# A nanobody against the helices of LYR motif-containing protein 5

We start with a nanobody that sits across a mostly helical surface of LYR motif-containing protein 5, from Fungi incertae sedis.

Here is the target: MSIPKELTYKVKTLYKQLLYIGKEYPAGFAFFRPRLKSAFLKKRNLQTAEEVEKAIKQGEFVYKELETLWFLKK

And here is the starting design: QVQLVETGGGLVQPGGSLRLSCTASGFTFSEYAMTWYRQAPGKQRELVAVITFFLGDTNYTDSVRGRFTISRDNTKNMVYLQMNSLKPEDTAVYYCNVLGGDSWGQGTQVTVSS

Computed backbone of the complex, before any changes:
Amino acid sequence: MSIPKELTYKVKTLYKQLLYIGKEYPAGFAFFRPRLKSAFLKKRNLQTAEEVEKAIKQGEFVYKELETLWFLKK
Amino acid sequence: QVQLVETGGGLVQPGGSLRLSCTASGFTFSEYAMTWYRQAPGKQRELVAVITFFLGDTNYTDSVRGRFTISRDNTKNMVYLQMNSLKPEDTAVYYCNVLGGDSWGQGTQVTVSS
């Protein structure tokens, strides 16, 4: 089974976007980064494009919830 | 389908406390951020608090920060709002929701009056 290159690129891009938004994480980037890495590593064994697409949507939701945390920040 | 049931509202004096509860069903609760909103008469619904699913972070609108605490119990599919040091301006119908959700419960009325 193989994952299309387009989906692999989306996963890498999403990871970079989450790292970027996480630099302002209140507990600090040193707290955020290993937890983000662990979450992505847990999904490394996905076998189908459908599974990968589902995981990408979940990661996009994580991005949205981080944006909501920043929206309330003052 | 998504169902949200808010309870725990009531009439309290200024300085009082209430704990709101929300029972959620129809979705995988542990995979979503949860929110509390409130709507006072004649006003738009406003976001009050959020609790994330990824790391369990919380945040609050400025007017309630330090007084309100959002929490969740993924084993019971429940989200809570502990409201301390209540003020008359906290009077509203309170709603829980999934972050970004468009299905609403009936809400629970909180009235703070002397």

Every structure and binding outcome here is computed, and none is measured. Numbering is sequential along each chain and follows no antibody scheme.

CDR2 supplies much of the interface. Binder Phe54 rests against target Leu36, Ala39 and Val62, while the backbones of binder Phe53 and Phe54 hydrogen-bond to target Glu65. CDR1 and CDR3 meet the target helix around Phe61, and the framework reaches target Leu72. Each variant is built on, and compared with, the best design so far, which we call the working design.

## The loops around target Glu65 and Leu69

We begin with N59F in CDR2, and predicted affinity falls. Asn59 hydrogen-bonds to the backbone of target Leu69 and touches Leu72. A phenyl ring cannot make that bond, which may matter in this setting, though the variant has no reliable pose to inspect.

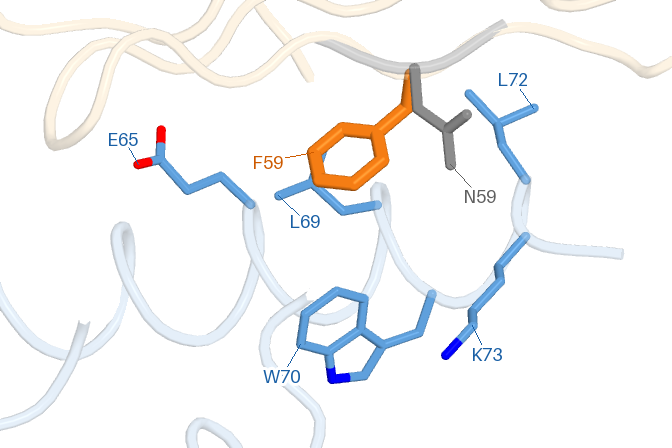
N59F, overlaid on the earlier pose near target Leu69 and Leu72, with the old side chain gray, the new one orange and target residues blue. Throughout, dashed lines are the polar contacts of just the one model drawn; some don't hold up in repeat predictions, and the text doesn't count them.

With L99F in CDR3, computed binding goes down sharply. Leu99 lies against target Phe61, Lys64, Glu65 and Thr68. The variant cannot be placed with any certainty, but a rigid ring is plausibly too bulky for this stretch of helix.

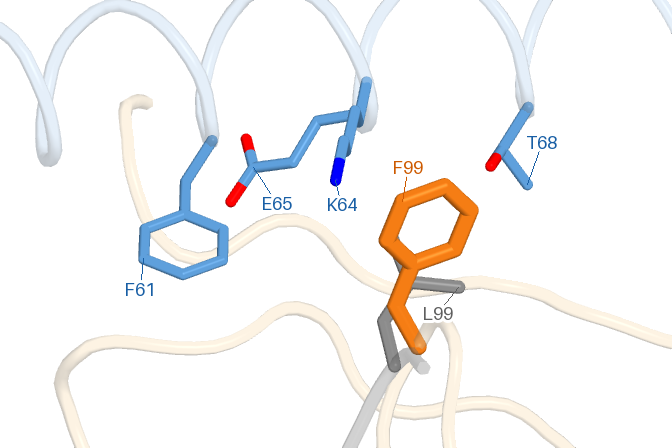
L99F beside target Phe61, Lys64, Glu65 and Thr68.

A33G/F53Q/G56R/D57G, spanning CDR1 and CDR2, is a poorer predicted binder, so we keep the starting design. There, Ala33 and Phe53 both touch target Phe61 and Glu65, Asp57 hydrogen-bonds to target Tyr25, and Gly56 has no regular partner. With four edits and no dependable pose, we cannot assign blame.

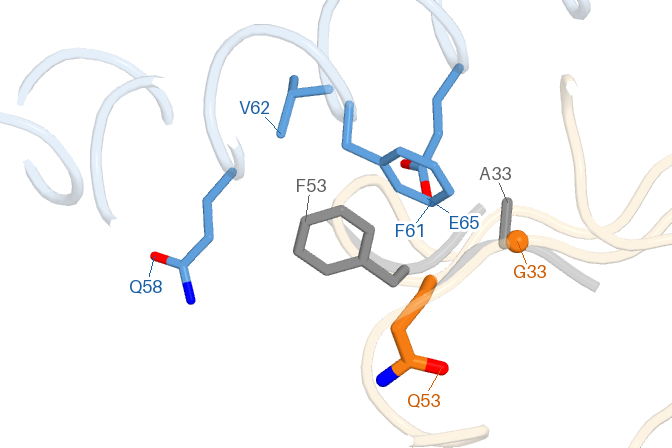
F53Q and A33G near target Gln58, Phe61, Val62 and Glu65.

Next comes G56N/L99I, and predicted affinity rises, making this the working design. In CDR2, position 56 still has no lasting contact. In CDR3, Ile99 stays against target Lys64, Glu65 and Thr68 but leaves Phe61, as do binder Ala33 and Phe53. Binder Glu31 gains a backbone hydrogen bond to target Gln58. Isoleucine branches closer to the backbone than leucine and may reseat the loops, but neither edit is tested alone.

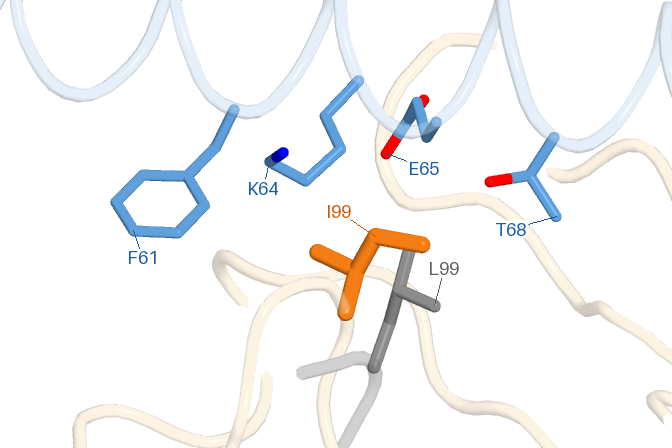
L99I with target Phe61, Lys64, Glu65 and Thr68.

## Along CDR2

For F54Y/N59M, predicted binding is much weaker. In the working design, Phe54 nestles among target Phe32, Leu36, Ala39 and Val62, and Asn59 bonds to the backbone of target Leu69. Tyrosine would bring a hydroxyl into a nonpolar patch, and methionine would forfeit the bond. Either could hurt, and no clear pose emerges to tell us which.

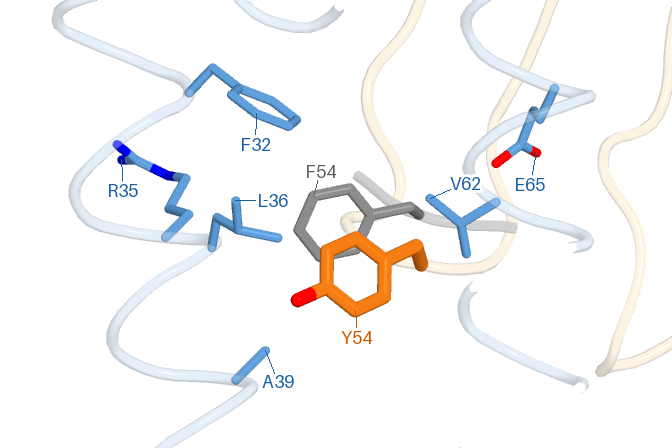
F54Y among target Phe32, Leu36, Ala39 and Val62.

A33G/F53K/N59F/D102N is expected to enhance affinity, and we carry all four edits forward. Gly33 in CDR1 replaces packing against target Glu65 with a backbone hydrogen bond to it. Lys53 keeps its own backbone bond to Glu65 but gives up the old ring's contacts with target Gln58 and Val62. Phe59 trades a hydrogen bond for packing against target Tyr25, Pro26 and Leu69, good partners for an aromatic ring. Position 102 in CDR3 has no stable contact either way.

Notice that N59F lowers predicted affinity in the starting design yet belongs to an improvement here. Its effect may depend on its neighbors.

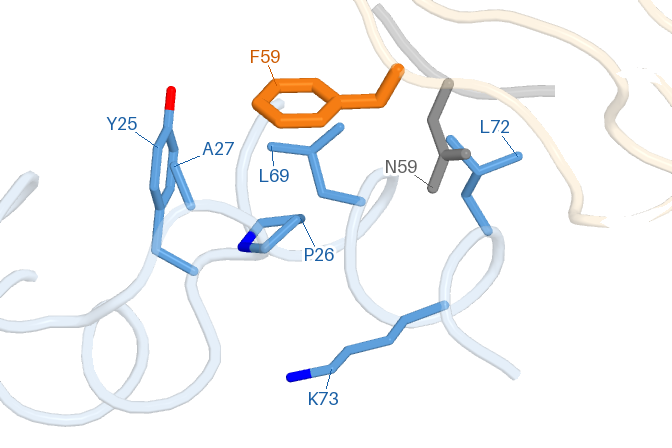
N59F beside target Tyr25, Pro26, Leu69 and Leu72.

Now take D57G alone: computed binding goes up, and the edit joins the working design. Asp57's hydrogen bond to target Tyr25 disappears and glycine makes no lasting contact, while binder Val50 regains contact with target Thr68. These contacts hardly explain the gain. Perhaps glycine relaxes the loop, or removes a charge that is costly to shield from water.

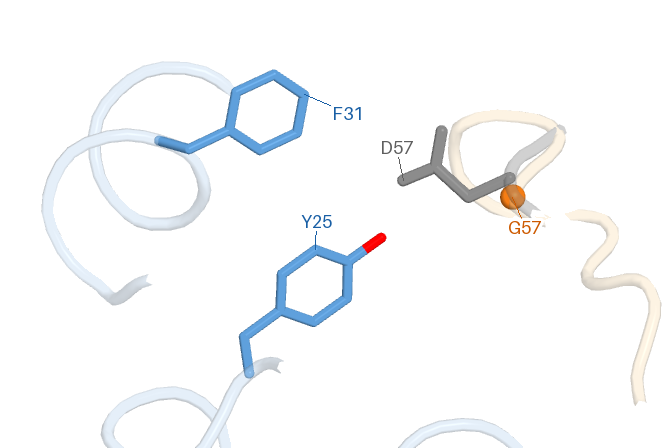
D57G near target Tyr25 and Phe31.

F54L gives a far poorer predicted binder. Leucine keeps the backbone bond to target Glu65 and the contact with Val62, but leaves target Phe32, Leu36 and Ala39 for Gln58 and Phe61. Binder Leu55 also changes partners, and Gly33 loses its bond to target Glu65. The larger, flat ring seems necessary to span this patch and hold the loop in place.

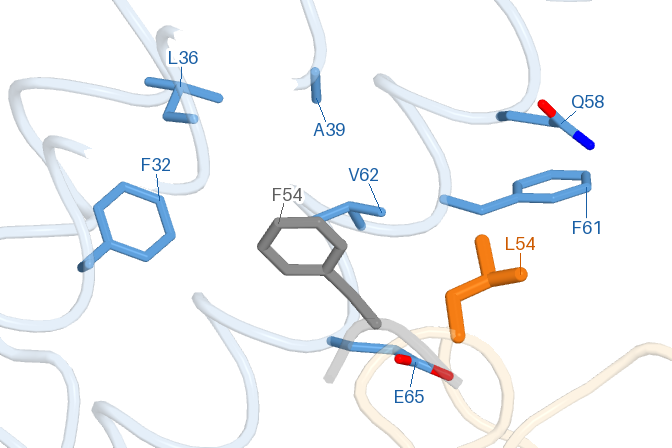
F54L with target Phe32, Leu36, Ala39, Gln58, Phe61 and Val62.

## The target helix from Phe61 to Leu72 and its neighbors

With I99F in CDR3, predicted affinity falls steeply. Ile99 leans on target Lys64 and Glu65, probably on their hydrocarbon stems. The variant finds no convincing pose, but the result echoes L99F and again suggests too little room for a ring.

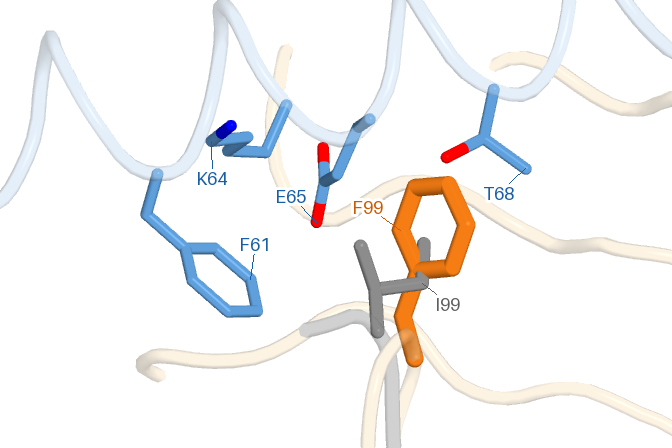
I99F beside target Phe61, Lys64, Glu65 and Thr68.

Y32F/V50N is expected to reduce affinity greatly. Binder Tyr32 in CDR1 touches target Phe61, and Val50 in CDR2 covers target Thr68, Leu69 and Leu72. A polar amide between those leucines looks costly, but the new geometry is uncertain, and we cannot rule out the lost tyrosine hydroxyl.

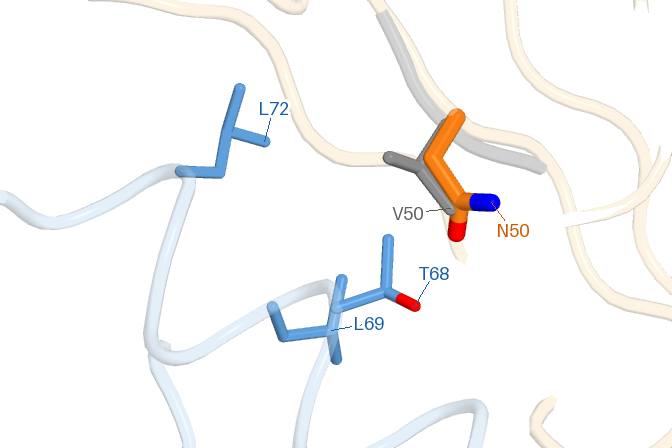
V50N, overlaid on the earlier pose, with target Thr68, Leu69 and Leu72.

Predicted binding is weaker with K53N/F59N, both in CDR2. Position 53 keeps its bond to target Glu65, as a backbone interaction can. Asn59 recovers the bond to target Leu69 and touches Pro26 and Leu72, but lacks the ring's contact with target Tyr25. That loss is a candidate explanation, although this pair cannot separate the edits.

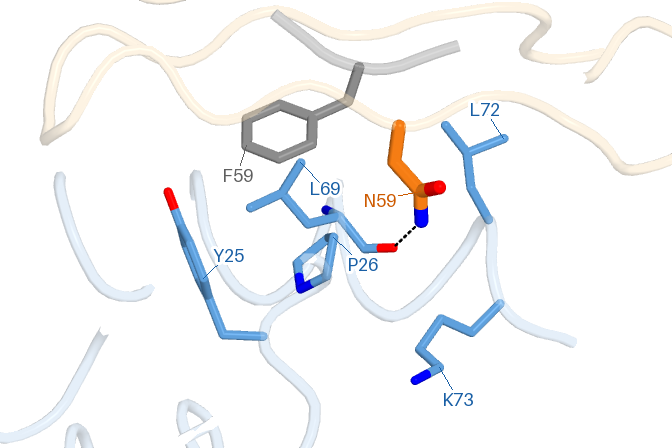
F59N near target Tyr25, Pro26, Leu69 and Leu72.

G33Y/T52N/L55I/I99Q alters all three CDRs, and computed binding goes far down. In the working design, Gly33, Thr52 and Ile99 converge on target Glu65, while Leu55 lies against target Arg35. Tyrosine in place of glycine could crowd that junction, but with no trustworthy pose this is a guess.

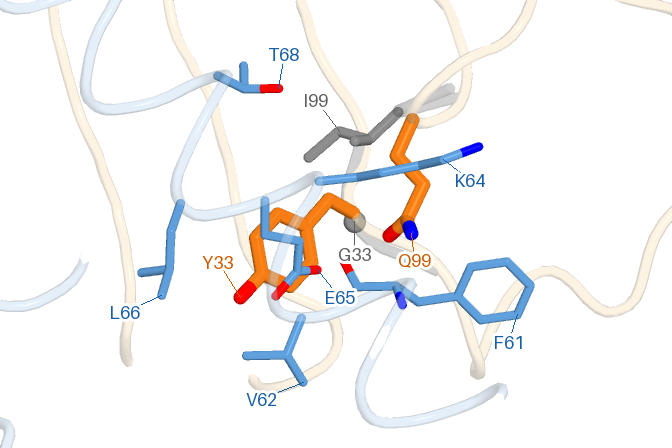
I99Q and G33Y, overlaid on the earlier pose, near target Phe61, Lys64 and Glu65.

Y32W/T52N/L55M/F59W is a much poorer predicted binder. Tryptophans replace the binder rings that meet target Phe61 on one side and Tyr25, Pro26 and Leu69 on the other. The remaining edits change the partners of target Glu65 and Arg35. Added bulk may be the trouble, though the new contacts are unresolved.

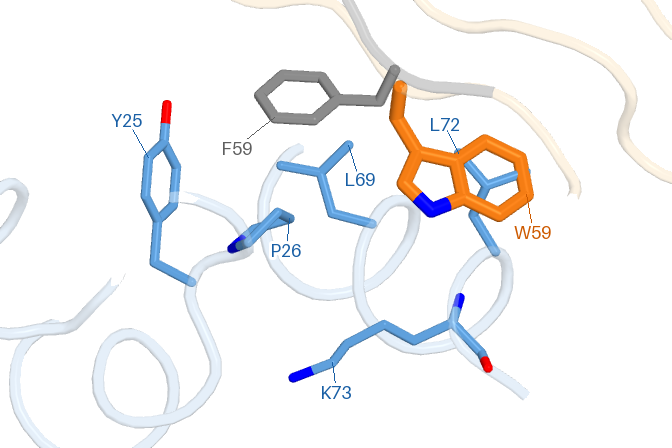
F59W, overlaid on the earlier pose, beside target Tyr25, Pro26 and Leu69.

With T52A/L55R in CDR2, predicted affinity falls a long way. Alanine shortens a side chain that touches target Glu65 and Leu69, and arginine puts a positive charge where leucine meets target Arg35. Lost packing and charge repulsion are both plausible, and the prediction settles on no pose that could distinguish them.

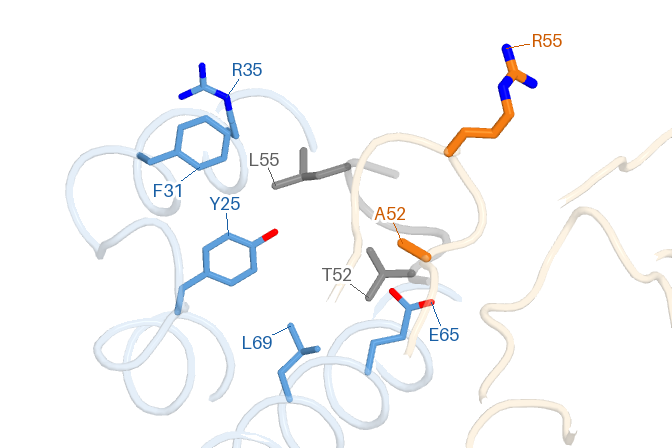
T52A and L55R, overlaid on the earlier pose, with target Arg35, Glu65 and Leu69.

## Binder positions 59 and 99

F59Y makes predicted binding far weaker. Tyrosine still touches target Pro26 and Leu69 but loses Tyr25. Farther off, binder Phe54 leaves target Phe32 and Leu36, and binder Gly33 loses its bond to target Glu65. Accommodating one hydroxyl appears to shift much of the interface.

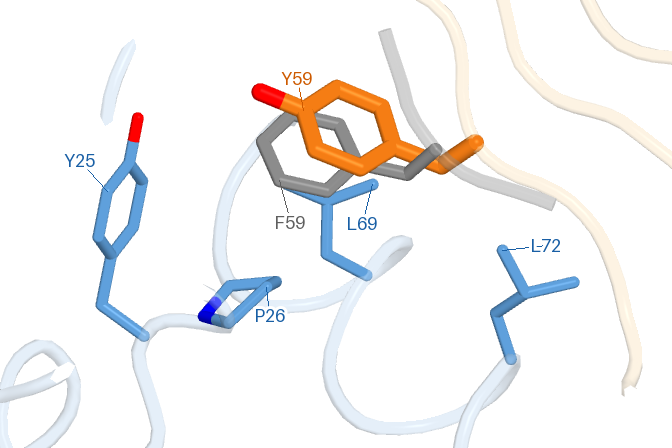
F59Y with target Tyr25, Pro26, Leu69 and Leu72.

F59N by itself is expected to reduce affinity. Asparagine restores the bond to the backbone of target Leu69 and the contact with Leu72, at the price of target Tyr25 and Pro26. Binder Leu55 picks up Tyr25, apparently without making up the difference. This isolates position 59: the predictions now prefer phenylalanine, the reverse of their preference in the starting design.

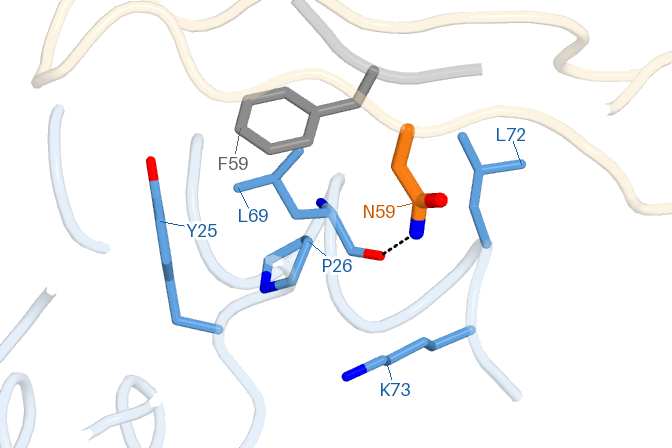
F59N beside target Tyr25, Pro26, Leu69 and Leu72.

For I99Y, computed binding goes down heavily, and the working design stands. A large ring replaces the compact contact with target Lys64 and Glu65, and the variant has no well-defined placement. As with phenylalanine here, crowding is a reasonable inference.

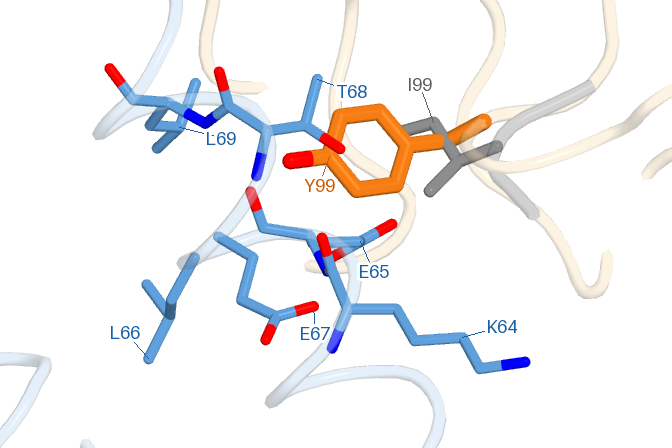
I99Y, overlaid on the earlier pose, near target Lys64, Glu65 and Thr68.

## The whole interface

The best design overall carries A33G/F53K/G56N/D57G/N59F/L99I/D102N. It is a far better predicted binder than the start, although its modelled interface is only moderately certain.

Its sequence is: QVQLVETGGGLVQPGGSLRLSCTASGFTFSEYGMTWYRQAPGKQRELVAVITKFLNGTFYTDSVRGRFTISRDNTKNMVYLQMNSLKPEDTAVYYCNVIGGNSWGQGTQVTVSS

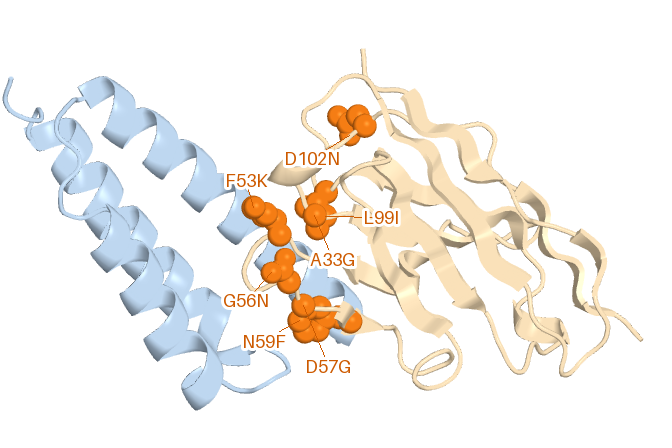
The final complex, with the target pale blue, the binder pale orange and side chains that differ from the start as orange spheres.

So what does this target want? The predictions favor phenylalanine at binder position 54, against target Phe32, Leu36, Ala39 and Val62. With the other retained edits present, they favor another at 59, against target Tyr25, Pro26 and Leu69, along with glycine at 57. At binder position 99 they favor a branched aliphatic side chain.

Target Glu65 takes backbone hydrogen bonds from binder Gly33, Lys53 and Phe54, so loop shape probably matters too. Binder Tyr32, Leu47, Val50, Thr52 and Leu55 complete the largely nonpolar packing, though none is tested alone.

The predictions argue against aromatic rings at 99, leucine at 54 and tyrosine at 59. More tentatively, because those edits come in combinations, they discourage a polar residue at 50, replacing Thr52, and a positive charge facing target Arg35.